# Nanobody substitutions against a Devosia DUF1737 protein

Target, a DUF1737 domain-containing protein from Devosia: MLIYRFLTGEDDVSFCHKVTKALSEGWALHGSPSYAFDAATQKMKCGQAVTRMAKDQPYDPDKKLVDF

Starting nanobody, numbered sequentially along the chain: EVQLQASGGGLVQAGGSLRLSCAASGRTSDLLYMAWFRQAPGKEREFVTAINLYTGSTSYTDSVKGRFTISRDNAKNTVYLEMNSLKPEDTAVYYCATIGLDGDDNPYVARNYEYWGQGTQVTVSS

A model of the two together, with the target as the first chain:
Amino acid sequence: MLIYRFLTGEDDVSFCHKVTKALSEGWALHGSPSYAFDAATQKMKCGQAVTRMAKDQPYDPDKKLVDF
Amino acid sequence: EVQLQASGGGLVQAGGSLRLSCAASGRTSDLLYMAWFRQAPGKEREFVTAINLYTGSTSYTDSVKGRFTISRDNAKNTVYLEMNSLKPEDTAVYYCATIGLDGDDNPYVARNYEYWGQGTQVTVSS
Repeated sequence: MLIYRFLTGEDDVSFCHKVTKALSEGWALHGSPSYAFDAATQKMKCGQAVTRMAKDQPYDPDKKLVDF
Repeated sequence: EVQLQASGGGLVQAGGSLRLSCAASGRTSDLLYMAWFRQAPGKEREFVTAINLYTGSTSYTDSVKGRFTISRDNAKNTVYLEMNSLKPEDTAVYYCATIGLDGDDNPYVARNYEYWGQGTQVTVSS
């Protein structure tokens, strides 16, 4: 089954580490990154979709996506 | 797994100061945020402050800005909350918590935190 995550973070190195950790664990980039202004925090926010193929299993909404 | 141990709570008069500590142990290599939440009796747990462990960037709830300071120890895996000019309204159990790199990026929401300490009581008398 294909698992989807939309990774988000601030416009700083911590977001790069978040994405790189996912890539090192077998996740693949899906599409272009997103970059938007968050008016509530007055900060830029980054987004990156990633996907991974996991073994077929029942969908469990209480299970963390990294654990599929 | 990550274990968090909060300490440093106590009884203090209004206008006084306390310093809380939160020590993390276990698999700490990919922690992103460490934060303090507090819960007064009969109230929901509320965000107090957080620090980004990669950048040192901090955030605070409005009611504590200018009075509370979050910091991290250079020896790592420990954060501190220096609480000055304490008010009776600050009376609560204070919990430390952490989000890793696999977690959500919103540090303000208690539900996003994966690991929690046992809490330490802070009581401010008038």

All structures here are computer models, and the binding effects are predicted from them rather than measured.

## The CDR3 aspartates and the CDR2 loop

Where the binder changes from D to W at position 102 and G to T at position 103, its predicted affinity falls steeply. In the starting design, these CDR3 residues engage the target's basic side chains: D102 forms a salt bridge with K21 and a backbone hydrogen bond to R5, while the G103 backbone bonds to K18. The mutant cannot be placed reliably on the target. Lost charge or added bulk could be responsible, and the starting design stays.

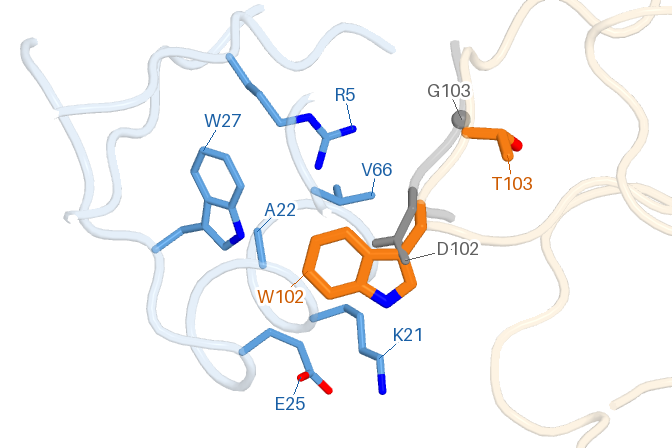
D to W at 102 and G to T at 103 near target R5, K21, E25 and V66, with old side chains gray, new ones orange and target residues blue. Throughout, dashed lines are the polar contacts of just the one model drawn; only those that persist from model to model count as bonds in the text.

As for L to G at position 32 with D to Y at position 105, the binder is predicted to end up binding far worse. L32, in CDR1, only grazes target S14 and K18. D105 hydrogen-bonds to T8 and the G9 backbone on a target strand and pairs with K45. Tyrosine cannot supply that charge, a plausible cost, although the mutant yields no dependable model to check.

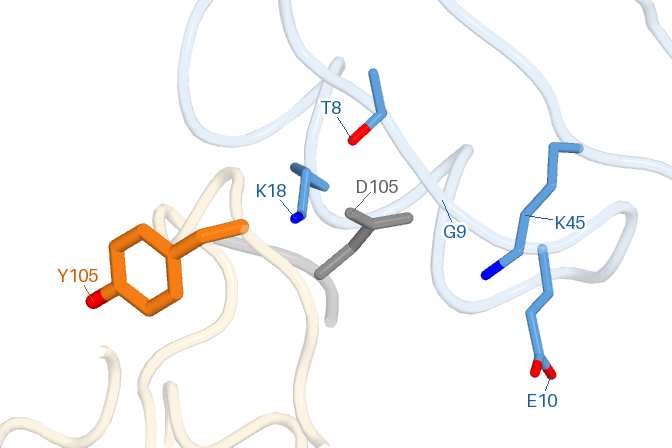
D to Y at 105, laid onto the earlier design's pose, near target T8, G9 and K45.

Judged against the running best, T to L at position 55 with S to D at position 57 confers greatly diminished predicted binding. In CDR2, T55 rests against the target's loop residue D12, and S57 brushes its K43. The mutant's placement is uncertain, but a greasy leucine and an extra negative charge may both be poor neighbours for the acidic D12.

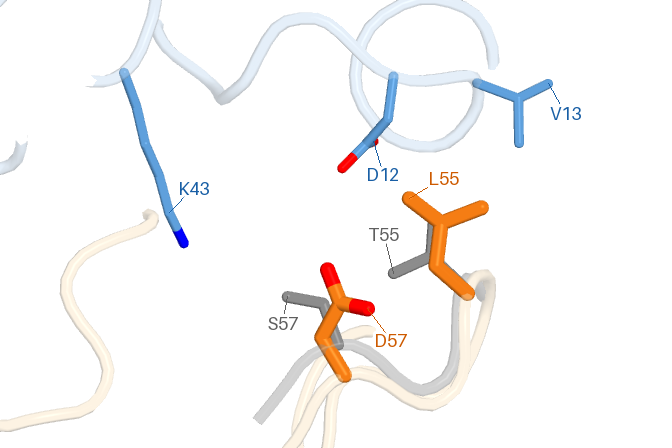
T to L at 55 and S to D at 57 near target D12, V13 and K43.

With T to Y at position 55 and D to W at position 104, the binder likely ranks below the running best. Y55 still leans on target D12, and W104 skims target K18 as the aspartate did. Binder Y33 even gains a hydrogen bond to target E10. The contacts do not explain the decline.

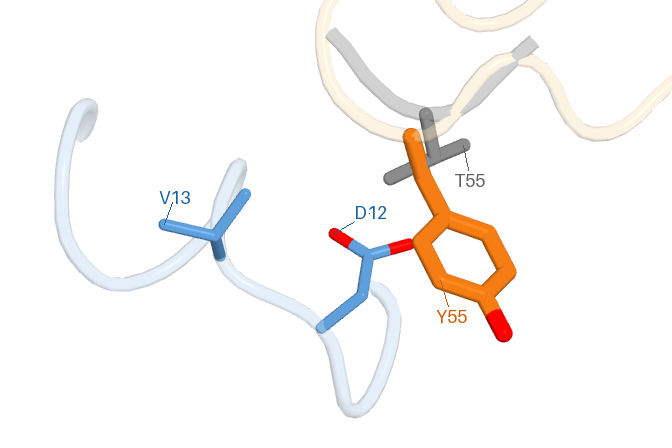
T to Y at 55 beside target D12 and V13.

The mutant with G to D at position 56 and D to P at position 104, modelled in complex with the target, is seemingly a stronger binder. Position 56 makes no lasting contact either way, and P104 still only grazes target K18, so these contacts offer no explanation. Proline restricts the backbone and might steady CDR3 between D102 and D105. Both substitutions enter the running best.

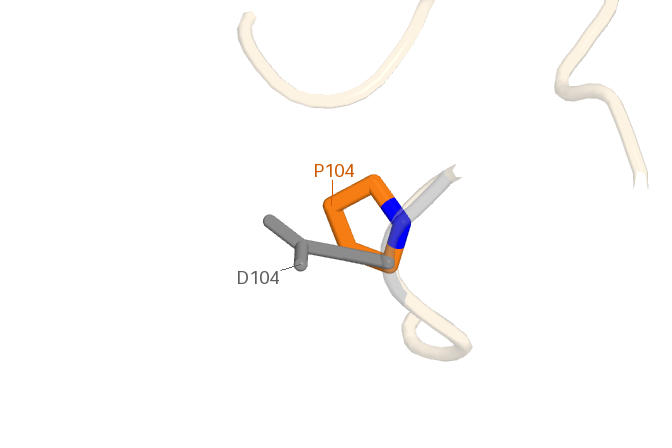
D to P at 104, with no target residue near enough to draw.

Looking at D to N at position 30 with D to Y at position 102, the predicted binding verdict is strongly unfavorable. In the running best, both aspartates form salt bridges with K21 on the target's helix, and D102 now pairs with R5 too. The mutant has no trustworthy bound arrangement. Neutralizing both residues probably leaves this basic patch without its partners.

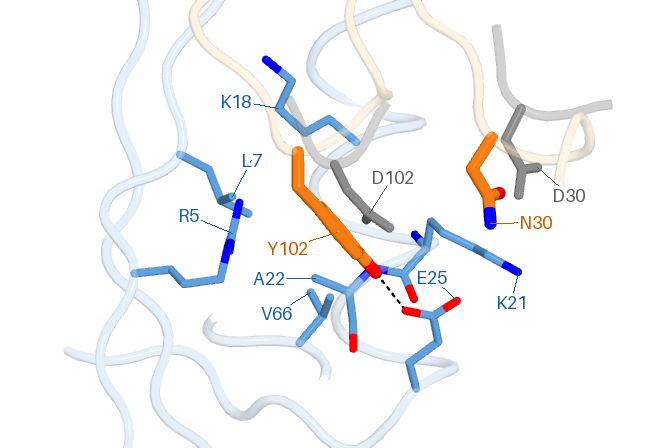
D to N at 30 and D to Y at 102 near target R5, K18, K21 and E25.

## The rim of the interface

Where I to V at position 99 and V to I at position 109 are made, the binder's predicted affinity is preserved. Neither CDR3 position touches the target consistently, before or after. The hydrogen bond from binder D105 to the target's G9 backbone drops out, without evident cost. The running best is unchanged.

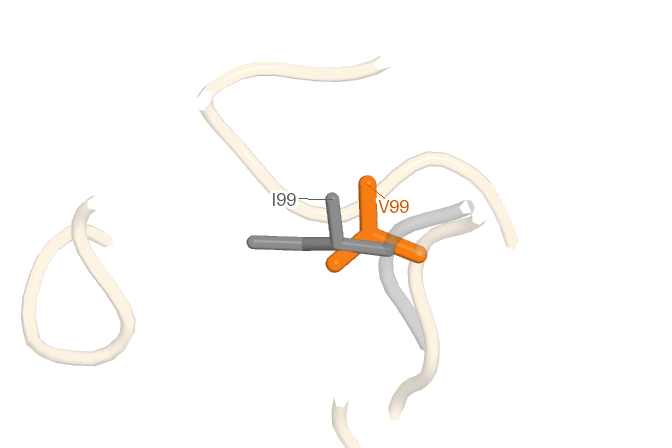
I to V at 99, with no target residue within drawing range.

As for S to K at position 57 with A to P at position 110, the binder is expected to end up binding better. Where serine merely brushed target K43, the long, positive lysine forms salt bridges with the target's E10 and D12. That charge match is the visible gain, though P110, which stays clear of the target, could contribute by stiffening CDR3. Both are carried forward.

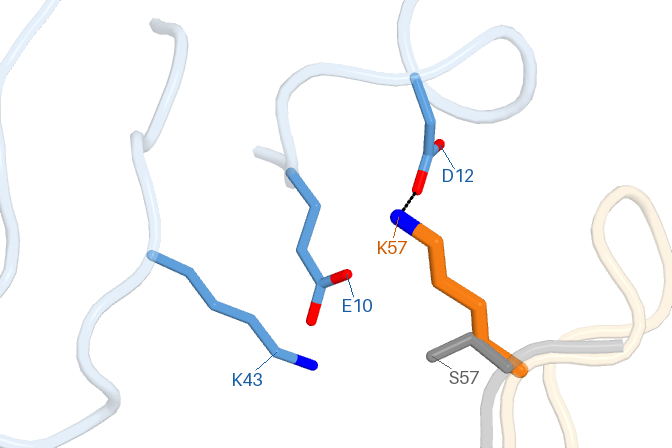
S to K at 57 near target E10, D12 and K43.

Judged against the running best, L to G at position 32 with K to S at position 57 confers sharply diminished predicted binding, and no reliable complex emerges. Serine gives up the salt bridges to target E10 and D12, yet earlier designs were modelled well with S57. Glycine at 32 has now appeared in two mutants that fare badly, suggesting that the leucine matters more than its light contact implies.

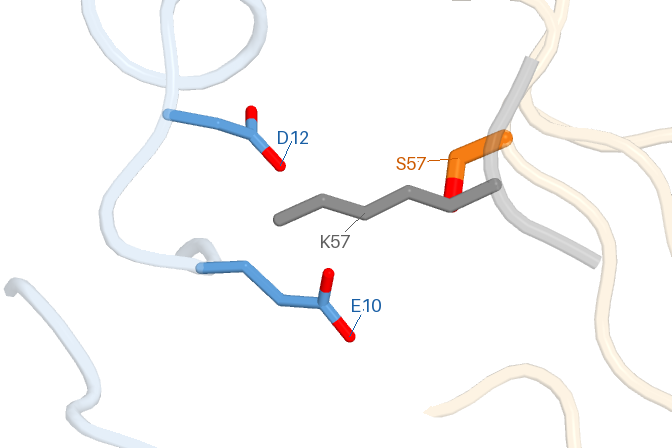
K to S at 57 beside target E10 and D12.

## Along the target's helix

With N to G at position 52 and D to E at position 102, the binder likely ranks far below the running best. Glycine loses the hydrogen bond that N52 makes to target S14. E102 keeps the salt bridge to target K21 and the backbone bond to R5, but loses the salt bridge to R5 and still sits near the target's like-charged E25. Binder L101 also loses a backbone bond to target K18. Side-chain length may matter at 102 as well as charge, though the loss at 52 could account for the drop.

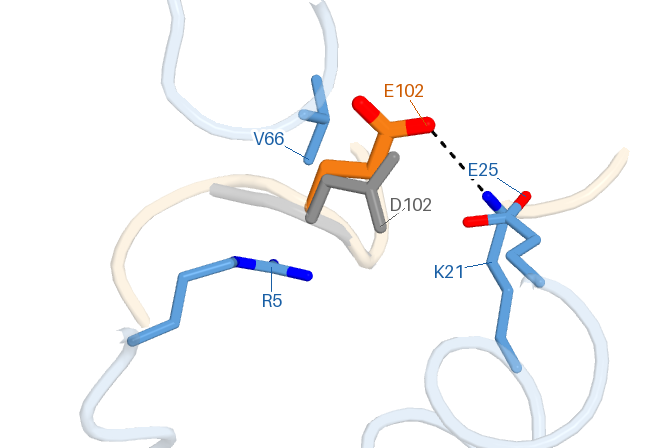
D to E at 102 among target R5, K21, E25 and V66.

The mutant with L to Y at position 32 and G to T at position 100 appears, in the modelled complex, to bind more strongly. Y32 lies against target S14 and K18, which leucine hardly reached. A tyrosine ring can cover the hydrocarbon stem of a lysine while offering a hydroxyl to polar surroundings. T100 makes no persistent contact but may share the credit. The pair joins the running best, despite losing the backbone bond from binder L101 to target K18.

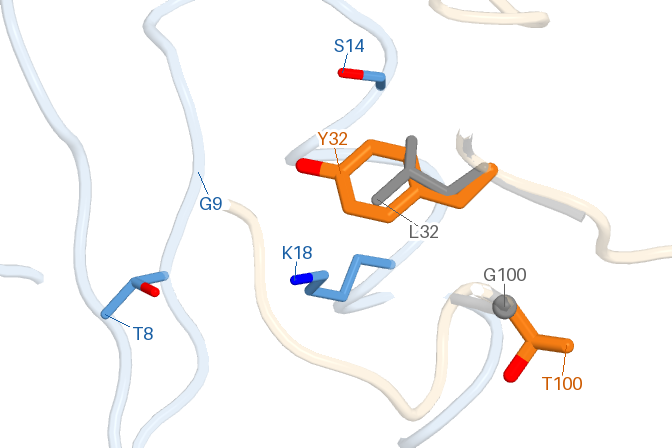
L to Y at 32 and G to T at 100 near target T8, G9, S14 and K18.

Looking at Y to F at position 33 with V to P at position 109, the predicted binding verdict is neutral. Removing the hydroxyl from binder Y33 ends a faint contact with target E10, and position 109 stays off the target. Neither seems to bear much load, and the running best stands.

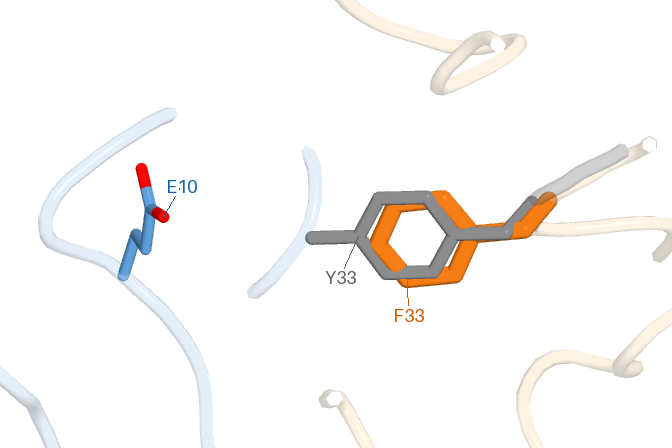
Y to F at 33 near target E10.

Where D to G at position 30 and T to I at position 55 are made, the binder's predicted affinity slips. G30 abandons both the close fit and the salt bridge with target K21. I55 still touches target D12, but binder K57 loses its salt bridge to that residue and comes near the target's positive K43. Charge pairing thus suffers at both CDR1 and CDR2, and either could explain the decline.

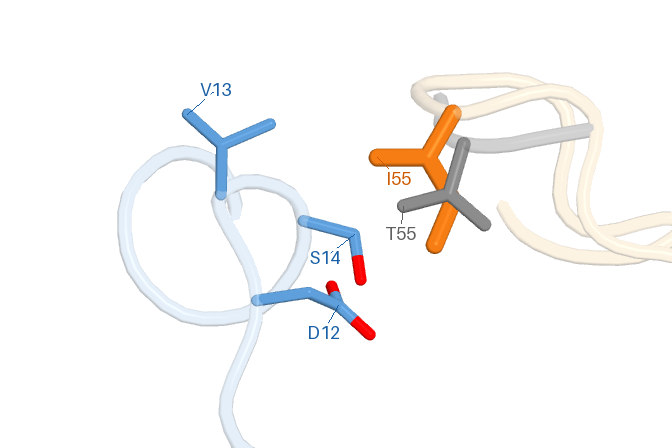
T to I at 55 beside target D12, V13 and S14.

As for Y to W at position 32 with N to Q at position 52, the binder is predicted to bind much worse. Both original residues meet target S14, Y32 by lying against it and N52 through a hydrogen bond. Both replacements are larger and may crowd that spot, although the mutant's position is too uncertain to tell.

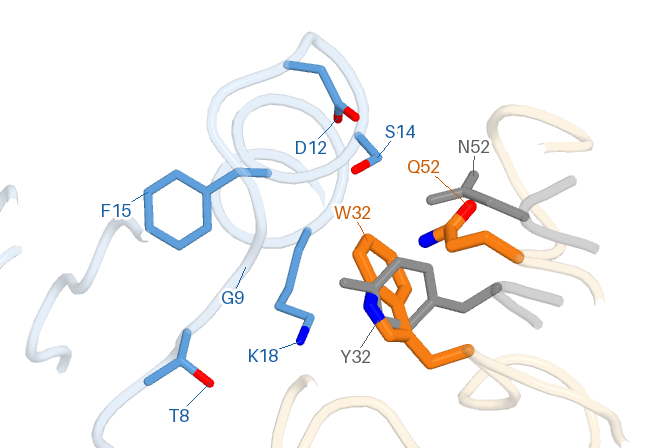
Y to W at 32 and N to Q at 52 near target D12, S14, F15 and K18.

## CDR1 and the flanks of CDR3

Judged against the running best, Y to F at position 33 with I to V at position 99 confers no appreciable change in predicted binding. The glancing contact with target E10 disappears again, and position 99 remains out of reach of the target. These conservative substitutions seem tolerated, but are not kept.

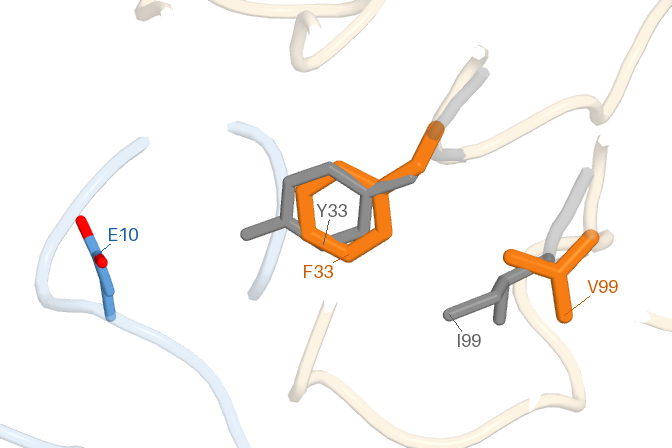
Y to F at 33 and I to V at 99, with target E10.

With D to E at position 30 and Y to S at position 32, the binder likely ranks far below the running best. E30 keeps the salt bridge to target K21, but the longer side chain brings its charge near target E25. S32 no longer holds contact with the target's S14 and K18. Repulsion and lost packing are both plausible costs, and the latter fits the poor showing of the G32 mutants.

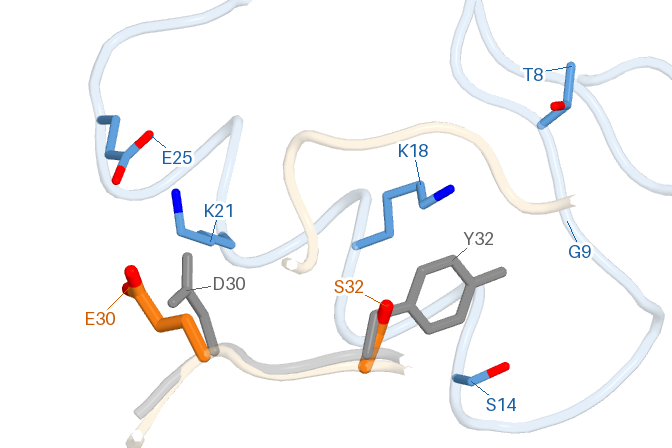
D to E at 30 and Y to S at 32 near target S14, K18, K21 and E25.

The mutant with I to V at position 99 and V to P at position 109, modelled with the target, is seemingly no different as a binder. Neither residue engages the target, in keeping with the earlier neutral results at these positions. The running best remains in place.

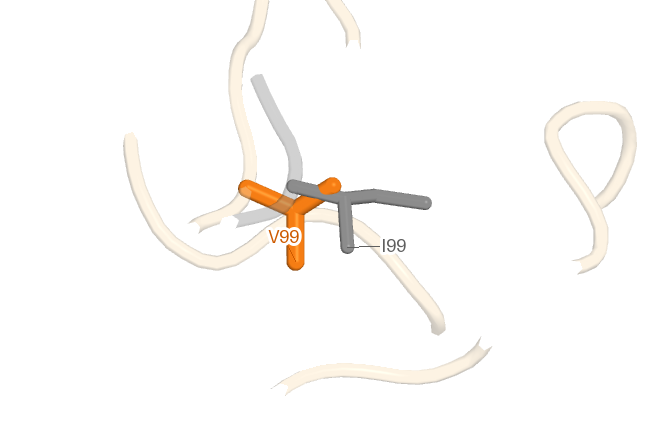
I to V at 99, with no target residue close enough to show.

Looking at T to P at position 55 with D to N at position 105, the predicted binding verdict is heavily unfavorable, with no credible placement of the mutant. Asparagine resembles D105 in shape and could hydrogen-bond to target T8, but cannot form the salt bridge with K45. Proline may also distort CDR2 where T55 meets target D12, so the lost charge cannot be singled out.

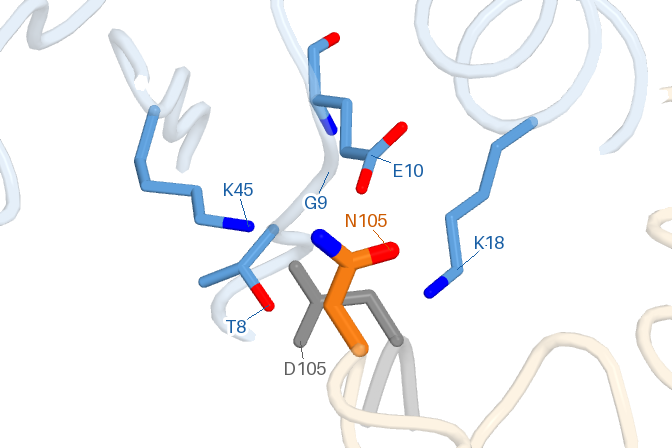
D to N at 105 near target T8, G9 and K45.

Where Y to R at position 32 and T to P at position 55 are made, the binder's predicted affinity plunges, and the complex cannot be modelled with confidence. Arginine would put a positive charge beside target K18, where the tyrosine ring lay. Proline at 55 may again disturb the loop next to target D12. Neither substitution is kept.

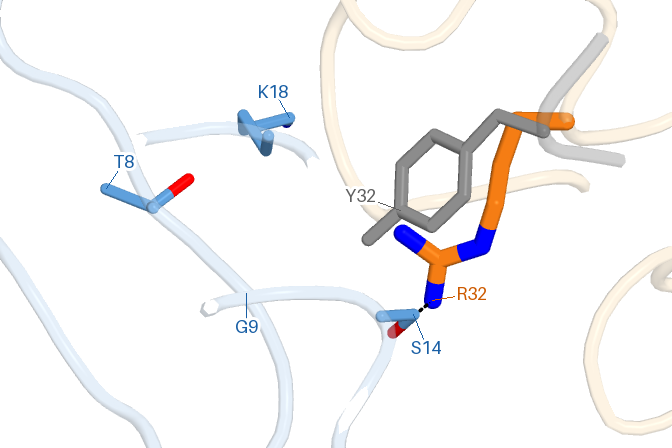
Y to R at 32 near target T8, G9, S14 and K18.

## The whole interface

The best design overall carries L to Y at position 32, G to D at 56, S to K at 57, G to T at 100, D to P at 104 and A to P at 110. It is predicted to bind far better than the starting nanobody, with a confidently modelled interface.

Its sequence is: EVQLQASGGGLVQAGGSLRLSCAASGRTSDLYYMAWFRQAPGKEREFVTAINLYTDKTSYTDSVKGRFTISRDNAKNTVYLEMNSLKPEDTAVYYCATITLDGPDNPYVPRNYEYWGQGTQVTVSS

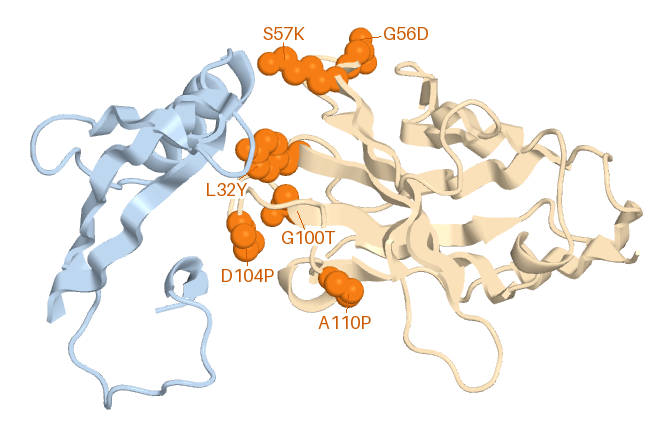
The whole final complex, with the target pale blue, the binder pale orange and side chains that differ from the start as orange spheres.

The predictions favor a binder that matches this target's charges patch by patch. Short acidic side chains suit the basic sites: binder D30 faces target K21, D102 joins R5 and K21, and D105 pairs with K45 while bonding to T8 and G9. The target's acidic E10 and D12 suit a lysine at binder position 57.

Along the target's helix, the models favor a tyrosine at binder position 32 against S14 and K18, and an asparagine at 52 bonding to S14, with the small T55 beside the target's D12. Binder Y54 and L101 cover more of the helix, and E114 pairs with target K64, though these three are never varied. Prolines at 104 and 110 accompany predicted gains, while the substitutions tried at 33, 99 and 109 make little difference.

The predictions argue against neutralizing the aspartates at 30, 102 and 105, or lengthening those near the target's E25. They also disfavor tiny, positive or oversized residues at 32, replacing N52 or G103, and bulkier side chains or proline at 55. Since every substitution is tested with a partner, these preferences remain inferences about individual positions.